# Reshaping a nanobody against a DUF2924 domain

An arginine on one of the target's strands stood out in this site, forming both a salt bridge and a backbone hydrogen bond with the starting nanobody. The target was a DUF2924 domain-containing protein from Xanthomonadaceae. Nothing was measured in a lab: all structures and outcomes were computed.

Target sequence: MRRLKPGTRLLRAWQGKTYTVTVADPGFVYEGKTYGSLSVIAREITGTPWSGPVFFGLKKVASAKAAT

Starting nanobody: DVQLVESGGGLVQPGGSLRLSCAASGRTISTYTMGWFRQAPGKEREFVVAINPVGVILDAVSLEGRFTISRDNAKNTVYLQINSLRPEDTAVYYCASGRSTTLYGVEDPSEYDYWGQGTLVTVSS

This is the structural model for those sequences.
């Protein structure tokens, strides 16, 4: 159920640059390499540990609705 | 109540560009998934692109990256930049606001609880 269609593009801006990940079957393509984990890609982009699914918007973030 | 109002549609020539706007009220767009759909005459509503609260974008494979979503949180407005327009892009374009904050399922119109009235884009053939 929580699978993206192969070929789908995820675009994330970070510190003024836009990073593109393409969903593959299996895994993810980033900069011409296939990865098994979005978290590895997120760490390469940011230089710090990140939950890849959170970084790429696939996992829920703590509710921002309460921040009013 | 939540209201989405699209604008910016019109007649363009092939190869041209348009920027559509979707002004929202009653919901802070930075905290919800926002998406664009389109419906050509005689066809089903088609997913174009979505953006989630953190700013991650998911676009439709078939549109080859010609459609770019952006937002201005201070104006509570979402935009759709359409480039390299083709006659097959002729459609009513709809802005939508979703229940989820994630990108899973955003291609499904049933995941969106509020819709704009639509704005017509016509690309001459």
């Amino acid at each position: 159920m929580r699978r993206l269609k192969p070929g789908t593009r995820l675009l994330r801006a970070w510190q003024g640059k836009t990073y593109t990940v393409t969903v593959a079957d299996p895994g993810f393509v980033y900069e011409g390499k296939t990865y098994g984990s979005l978290s590895v890609i997120a760490r390469e982009i940011t230089g710090t540990p990140w939950s890849g699914p959170v970084f790429f918007g696939l996992k829920k973030v703590a509710s921002a609705k309460a921040a009013t | 109540d939540v209201q989405l109002v699209e604008s910016g549609g019109g007649l363009v020539q092939p190869g041209g560009s348009l920027r559509l706007s979707c002004a929202a009220s009653g919901r802070t767009i930075s905290t919800y998934t926002m998406g664009w759909f389109r419906q050509a005459p005689g066809k089903e509503r088609e997913f174009v692109v979505a953006i989630n609260p953190v700013g991650v974008i998911l676009d439709a494979v078939s549109l080859e990256g010609r459609f770019t979503i952006s937002r201005d949180n201070a104006k509570n407005t979402v935009y759709l930049q359409i480039n390299s327009l083709r006659p097959e892009d002729t459609a009513v374009y709809y802005c939508a606001s979703g229940r989820s904050t994630t990108l899973y399922g955003v291609e499904d119109p049933s995941e969106y609880d509020y819709w704009g009235q639509g704005t017509l884009v016509t690309v001459s053939s």

Numbering runs sequentially along each chain, without an antibody scheme. Each mutant was made from the best design so far, the incumbent, and compared with it.

## CDR3 and the N-terminal loop

Tryptophan in place of the nanobody's Glu107 was predicted to be highly beneficial for binding. The glutamate had only grazed target Lys5 and Thr8, whereas the indole lay against Leu4 and Lys5, probably covering the leucine and the lysine's hydrocarbon stem. Framework Val61 also gained a backbone hydrogen bond to target Gly7. This mutant became the incumbent.

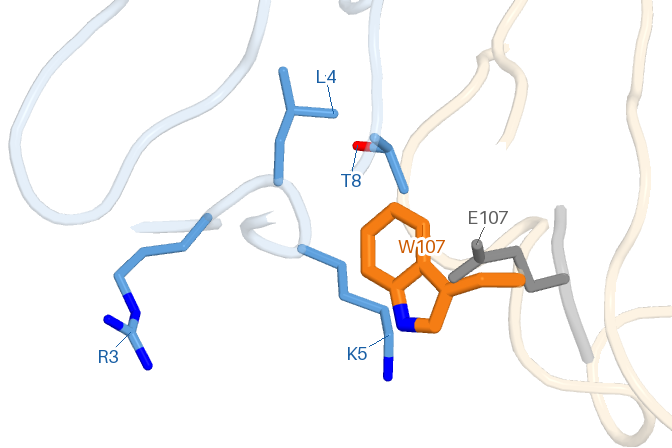
Tryptophan (orange) in place of Glu107 (gray), with target Arg3, Leu4, Lys5 and Thr8 (blue). Each close-up shows one of several predicted models, with close polar atoms joined by dashes; some don't hold up in repeat predictions, and the text doesn't count them.

## CDR2 along the strand and helix

The model suggested that valine in place of Ile57 left binding unchanged. Both residues touched target Leu11 and shared a backbone hydrogen bond with it, so the extra carbon seemed dispensable. Isoleucine stayed.

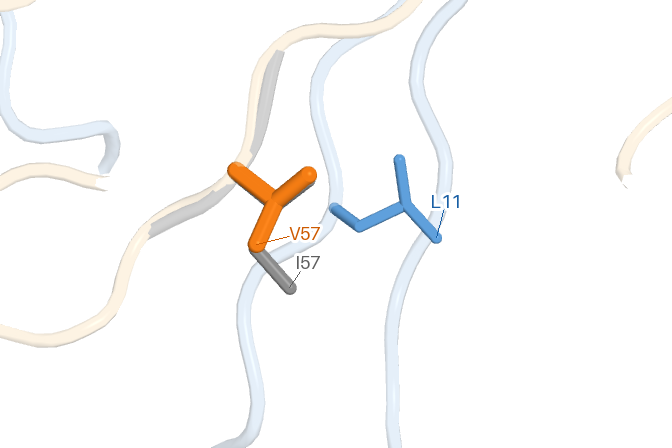
Valine in place of Ile57, beside target Leu11.

With isoleucine in place of Val56, the nanobody likely ranked above the incumbent, and the substitution was kept. Either side chain rested on target Arg12 and the helical Phe56. The longer one may have filled that space better, although it found no new partners and a hydrogen bond from the nanobody's Asn52 to target Gly57 disappeared.

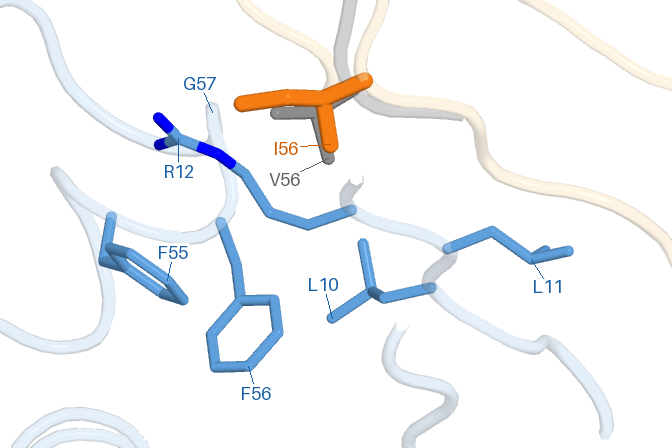
Isoleucine in place of Val56, near target Arg12, Phe55 and Phe56.

Arginine in place of Asn52 sharply reduced predicted binding. The asparagine had just brushed target Gly57, and the mutant could not be placed reliably on the target. A long cation may have been hard to accommodate beside this basic surface, but there were no contacts to confirm that.

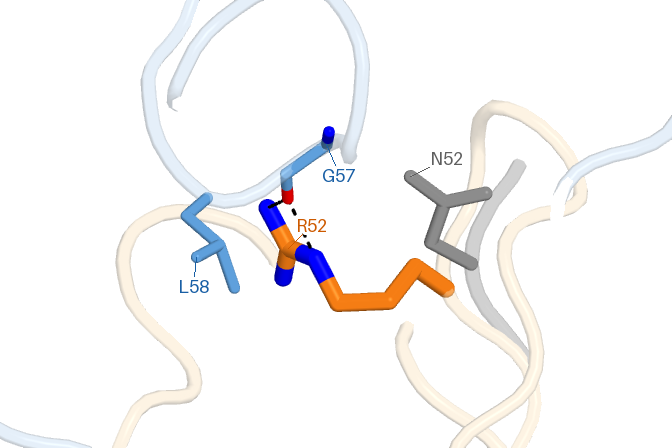
Arginine in place of Asn52, with target Gly57 and Leu58.

Histidine in place of Ile57 was computed to be detrimental. The backbone bond and side-chain contact with target Leu11 both survived, leaving the loss unexplained. Perhaps a polar ring made a poorer neighbor for leucine.

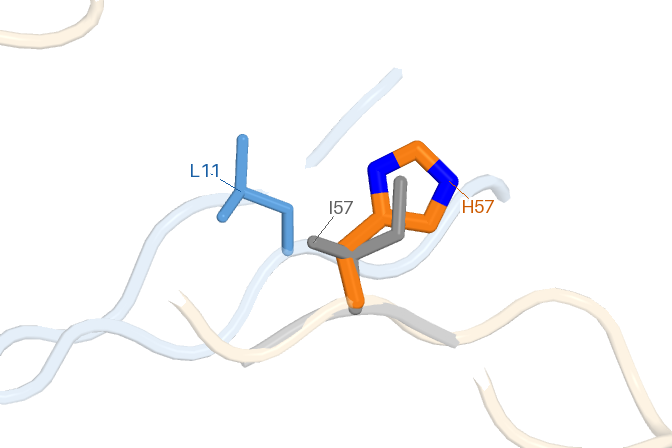
Histidine in place of Ile57, beside target Leu11.

## The two loops of the paratope

In the modeled complex, phenylalanine in place of CDR3's Tyr104 neither tightened nor loosened binding. Tyrosine's hydrogen bond to the target Arg3 backbone was lost, but the ring lay against Arg2, Arg3 and Leu4. The hydroxyl apparently added little, and the incumbent stood.

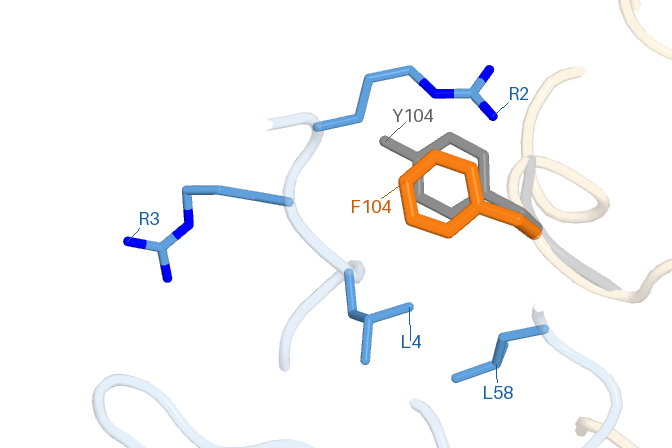
Phenylalanine in place of Tyr104, with target Arg2, Arg3, Leu4 and Leu58.

With glycines in place of both Ile56 and Ile57, the nanobody likely fell far below the incumbent as a binder. No dependable model of the complex emerged. The substitutions removed the side chains facing target Arg12, Phe56 and Leu11 and may also have made CDR2 floppier, but this mutant alone could not apportion the loss.

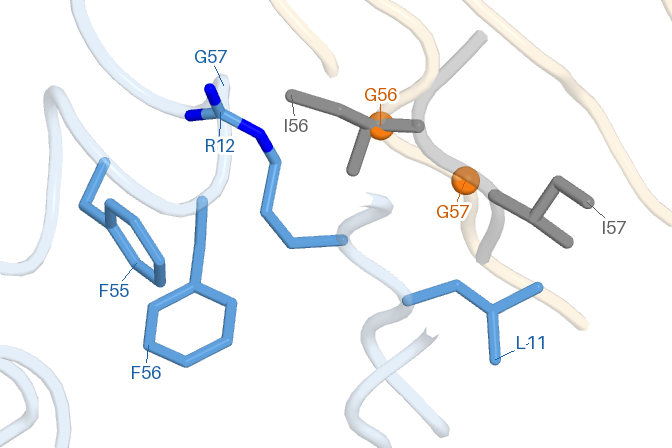
Glycines in place of Ile56 and Ile57, near target Leu11, Arg12 and Phe56.

Serine in place of Thr101, together with methionine in place of Tyr104, improved predicted binding. Residue 101 hardly touched target Lys60 in either form. Methionine gave up the hydrogen bond to target Arg3, retained Arg2 and Leu4, and reached the target's Leu58, as a flexible nonpolar chain might. Neither substitution could be credited separately, and both entered the incumbent.

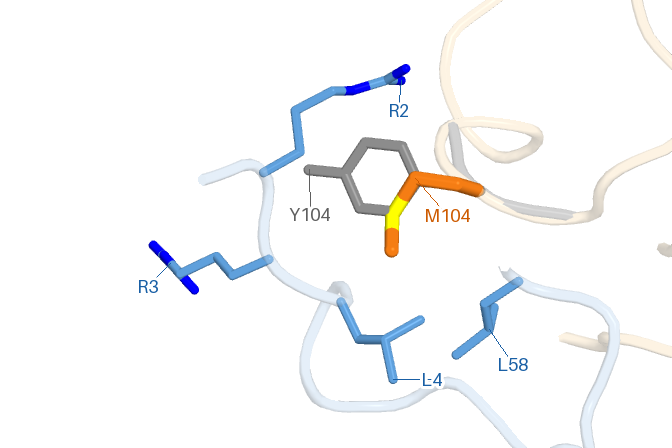
Methionine in place of Tyr104, with target Arg2, Arg3, Leu4 and Leu58.

Valine in place of Ile56, combined with valine in place of Gly105, was predicted to be detrimental. Val56 still met target Arg12 and Phe56, and Val105 pressed on Arg2. The nanobody's Asn52 gained hydrogen bonds, but its Met104 left target Arg2 and its Leu103 lost a backbone bond to target Gly57. The result fit the earlier preference for isoleucine at 56, though Val105 might also have disturbed CDR3.

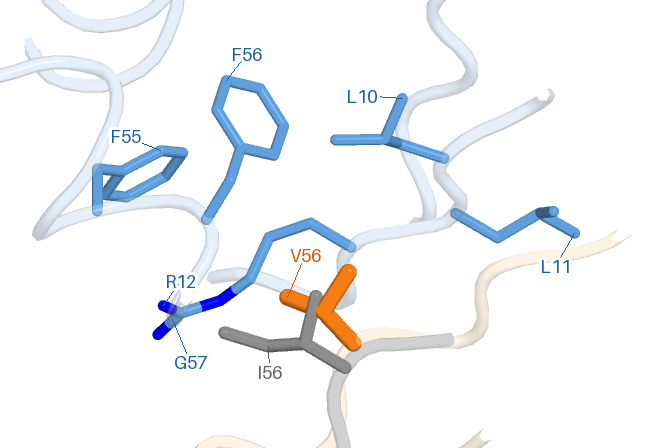
Valine in place of Ile56, near target Arg12, Phe55 and Phe56.

## CDR2 against the strand

The model suggested that isoleucine in place of the nanobody's Leu58 did not alter binding. Both isomers sat on target Thr8 and Leu10, so the position of the branch seemed unimportant. Leucine was retained.

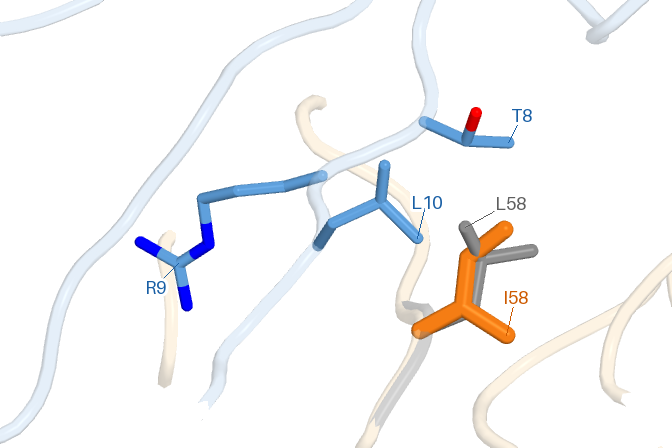
Isoleucine in place of the nanobody's Leu58, with target Thr8, Arg9 and Leu10.

With valine in place of Ile57, now tested in the updated background, the mutant again likely ranked alongside the incumbent. The backbone bond and packing with target Leu11 persisted, and the substitution was not adopted.

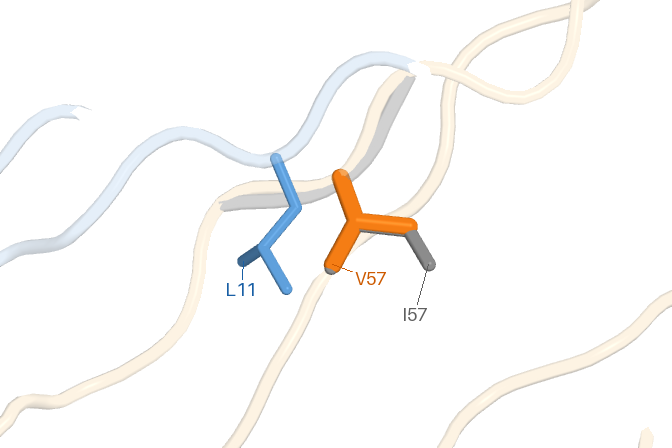
Valine in place of Ile57, next to target Leu11.

## CDR3 among the basic residues

Aspartate in place of Met104 did essentially nothing to predicted binding. It lost target Leu4 and Leu58 but stayed against Arg2 and hydrogen-bonded to the Arg3 backbone, as the nanobody's Gly105 and Trp107 now did too. Polar contacts in this positively charged region may have offset the lost hydrophobic ones. Methionine remained.

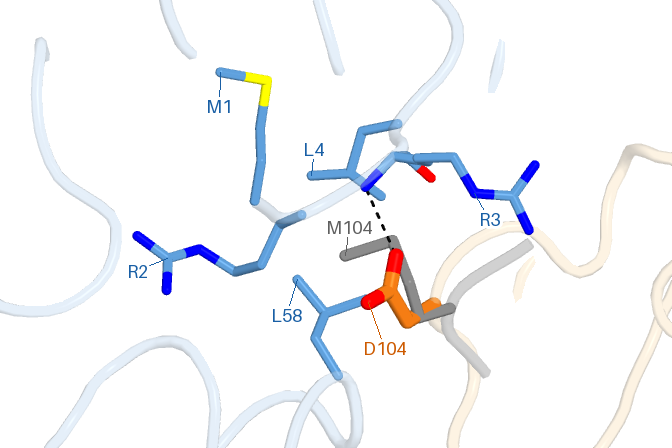
Aspartate in place of Met104, with target Arg2, Arg3, Leu4 and Leu58.

Aspartate in place of Trp107 was expected to harm binding. Tryptophan had spanned target Arg3, Leu4 and Lys5, while aspartate reached only Lys5, and the nanobody's Met104 also slipped off Leu4. Despite the basic surroundings, broad coverage seemed to matter more here than complementary charge.

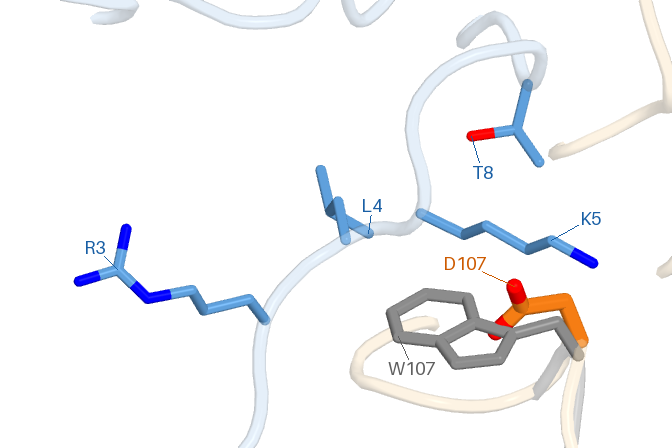
Aspartate in place of Trp107, with target Arg3, Leu4, Lys5 and Thr8.

## The nonpolar side chains of CDR2

The modeled complex indicated that glycine in place of Ile56 greatly loosened binding. Packing against target Arg12 and Phe56 vanished, leaving a glancing contact with Leu11. This substitution was thus enough for a large loss without the second glycine at 57.

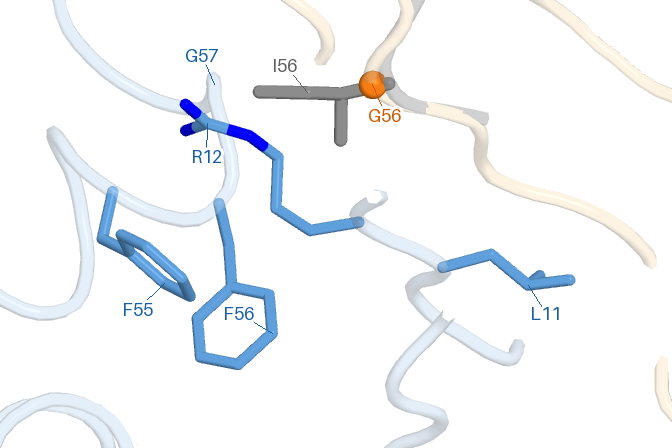
Glycine in place of Ile56, near target Leu11, Arg12 and Phe56.

With aspartate in place of its Leu58, the nanobody likely ranked far below the incumbent. The new residue still touched target Leu10 but no longer Thr8. Pressing a carboxylate against leucine probably cost it water without supplying a polar partner, a penalty isoleucine had not faced.

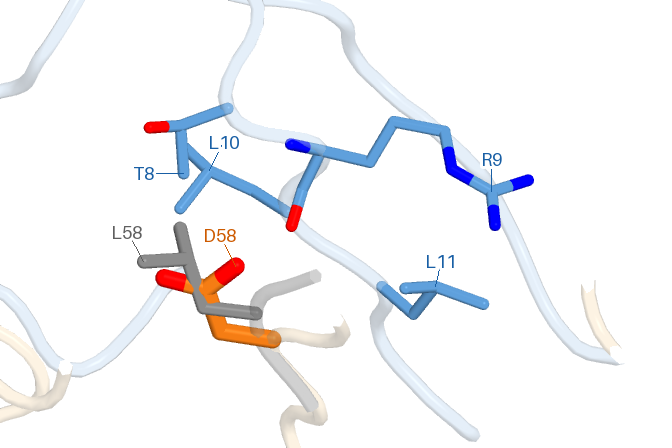
Aspartate in place of the nanobody's Leu58, with target Thr8, Arg9, Leu10 and Leu11.

## The N-terminal loop and the strand

Tyrosine in place of Met104, paired with glutamate in place of Trp107, greatly reduced predicted binding. Tyrosine kept methionine's partners and added a hydrogen bond to target Arg2, whereas glutamate abandoned Arg3, Leu4 and Lys5 for Thr8. The earlier single substitutions at 107 pointed to the missing indole as a main cause, though tyrosine may have contributed.

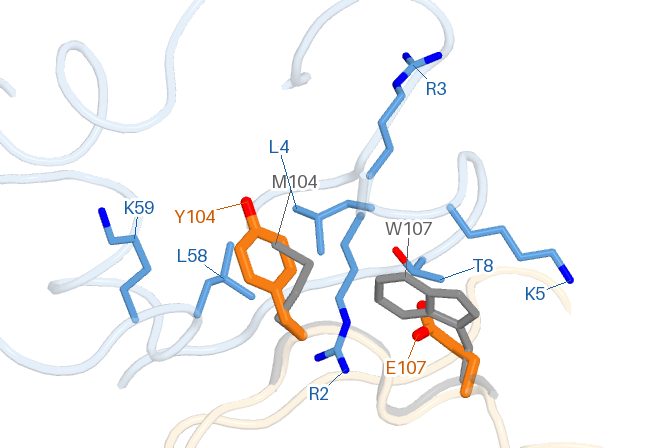
Tyrosine in place of Met104 and glutamate in place of Trp107, with target Arg2, Arg3, Leu4, Lys5 and Thr8.

Alanine in place of Ile57 was computed to be neutral and was not kept. Even a methyl group preserved the contact with target Leu11, and the backbone bond held, suggesting that this position worked mainly through its main chain.

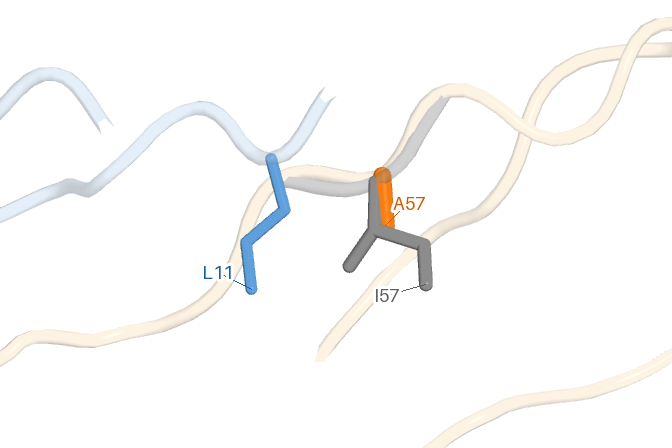
Alanine in place of Ile57, beside target Leu11.

## The interface as a whole

The best design carried Ile56, Ser101, Met104 and Trp107. It had a confidently modeled interface and was predicted to bind far better than the starting nanobody.

Final nanobody: DVQLVESGGGLVQPGGSLRLSCAASGRTISTYTMGWFRQAPGKEREFVVAINPVGIILDAVSLEGRFTISRDNAKNTVYLQINSLRPEDTAVYYCASGRSSTLMGVWDPSEYDYWGQGTLVTVSS

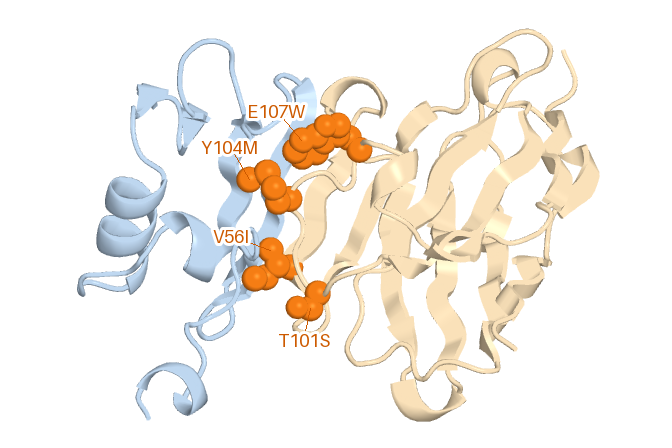
The final complex, with the target pale blue, the nanobody pale orange and the changed side chains as orange spheres.

The predictions favored three nonpolar anchors on the nanobody: tryptophan at 107 across target Arg3, Leu4 and Lys5; isoleucine at 56 against target Arg12 and Phe56; and leucine or isoleucine at 58 over target Thr8 and Leu10. Backbone hydrogen bonds from nanobody residues 57, 59, 61 and 103 accompanied them, as did salt bridges from its Asp59 and Glu111 to target Arg9 and Arg2, though Asp59 and Glu111 were never varied.

Position 57 accepted aliphatic side chains as small as alanine, and 104 took aspartate about as well as methionine. The models disfavored arginine at 52, glycine at 56, histidine at 57, aspartate at 58 and either acid at 107. Basic as this site was, the predictions favored keeping its nonpolar patches covered over placing negative charge on them at those anchors.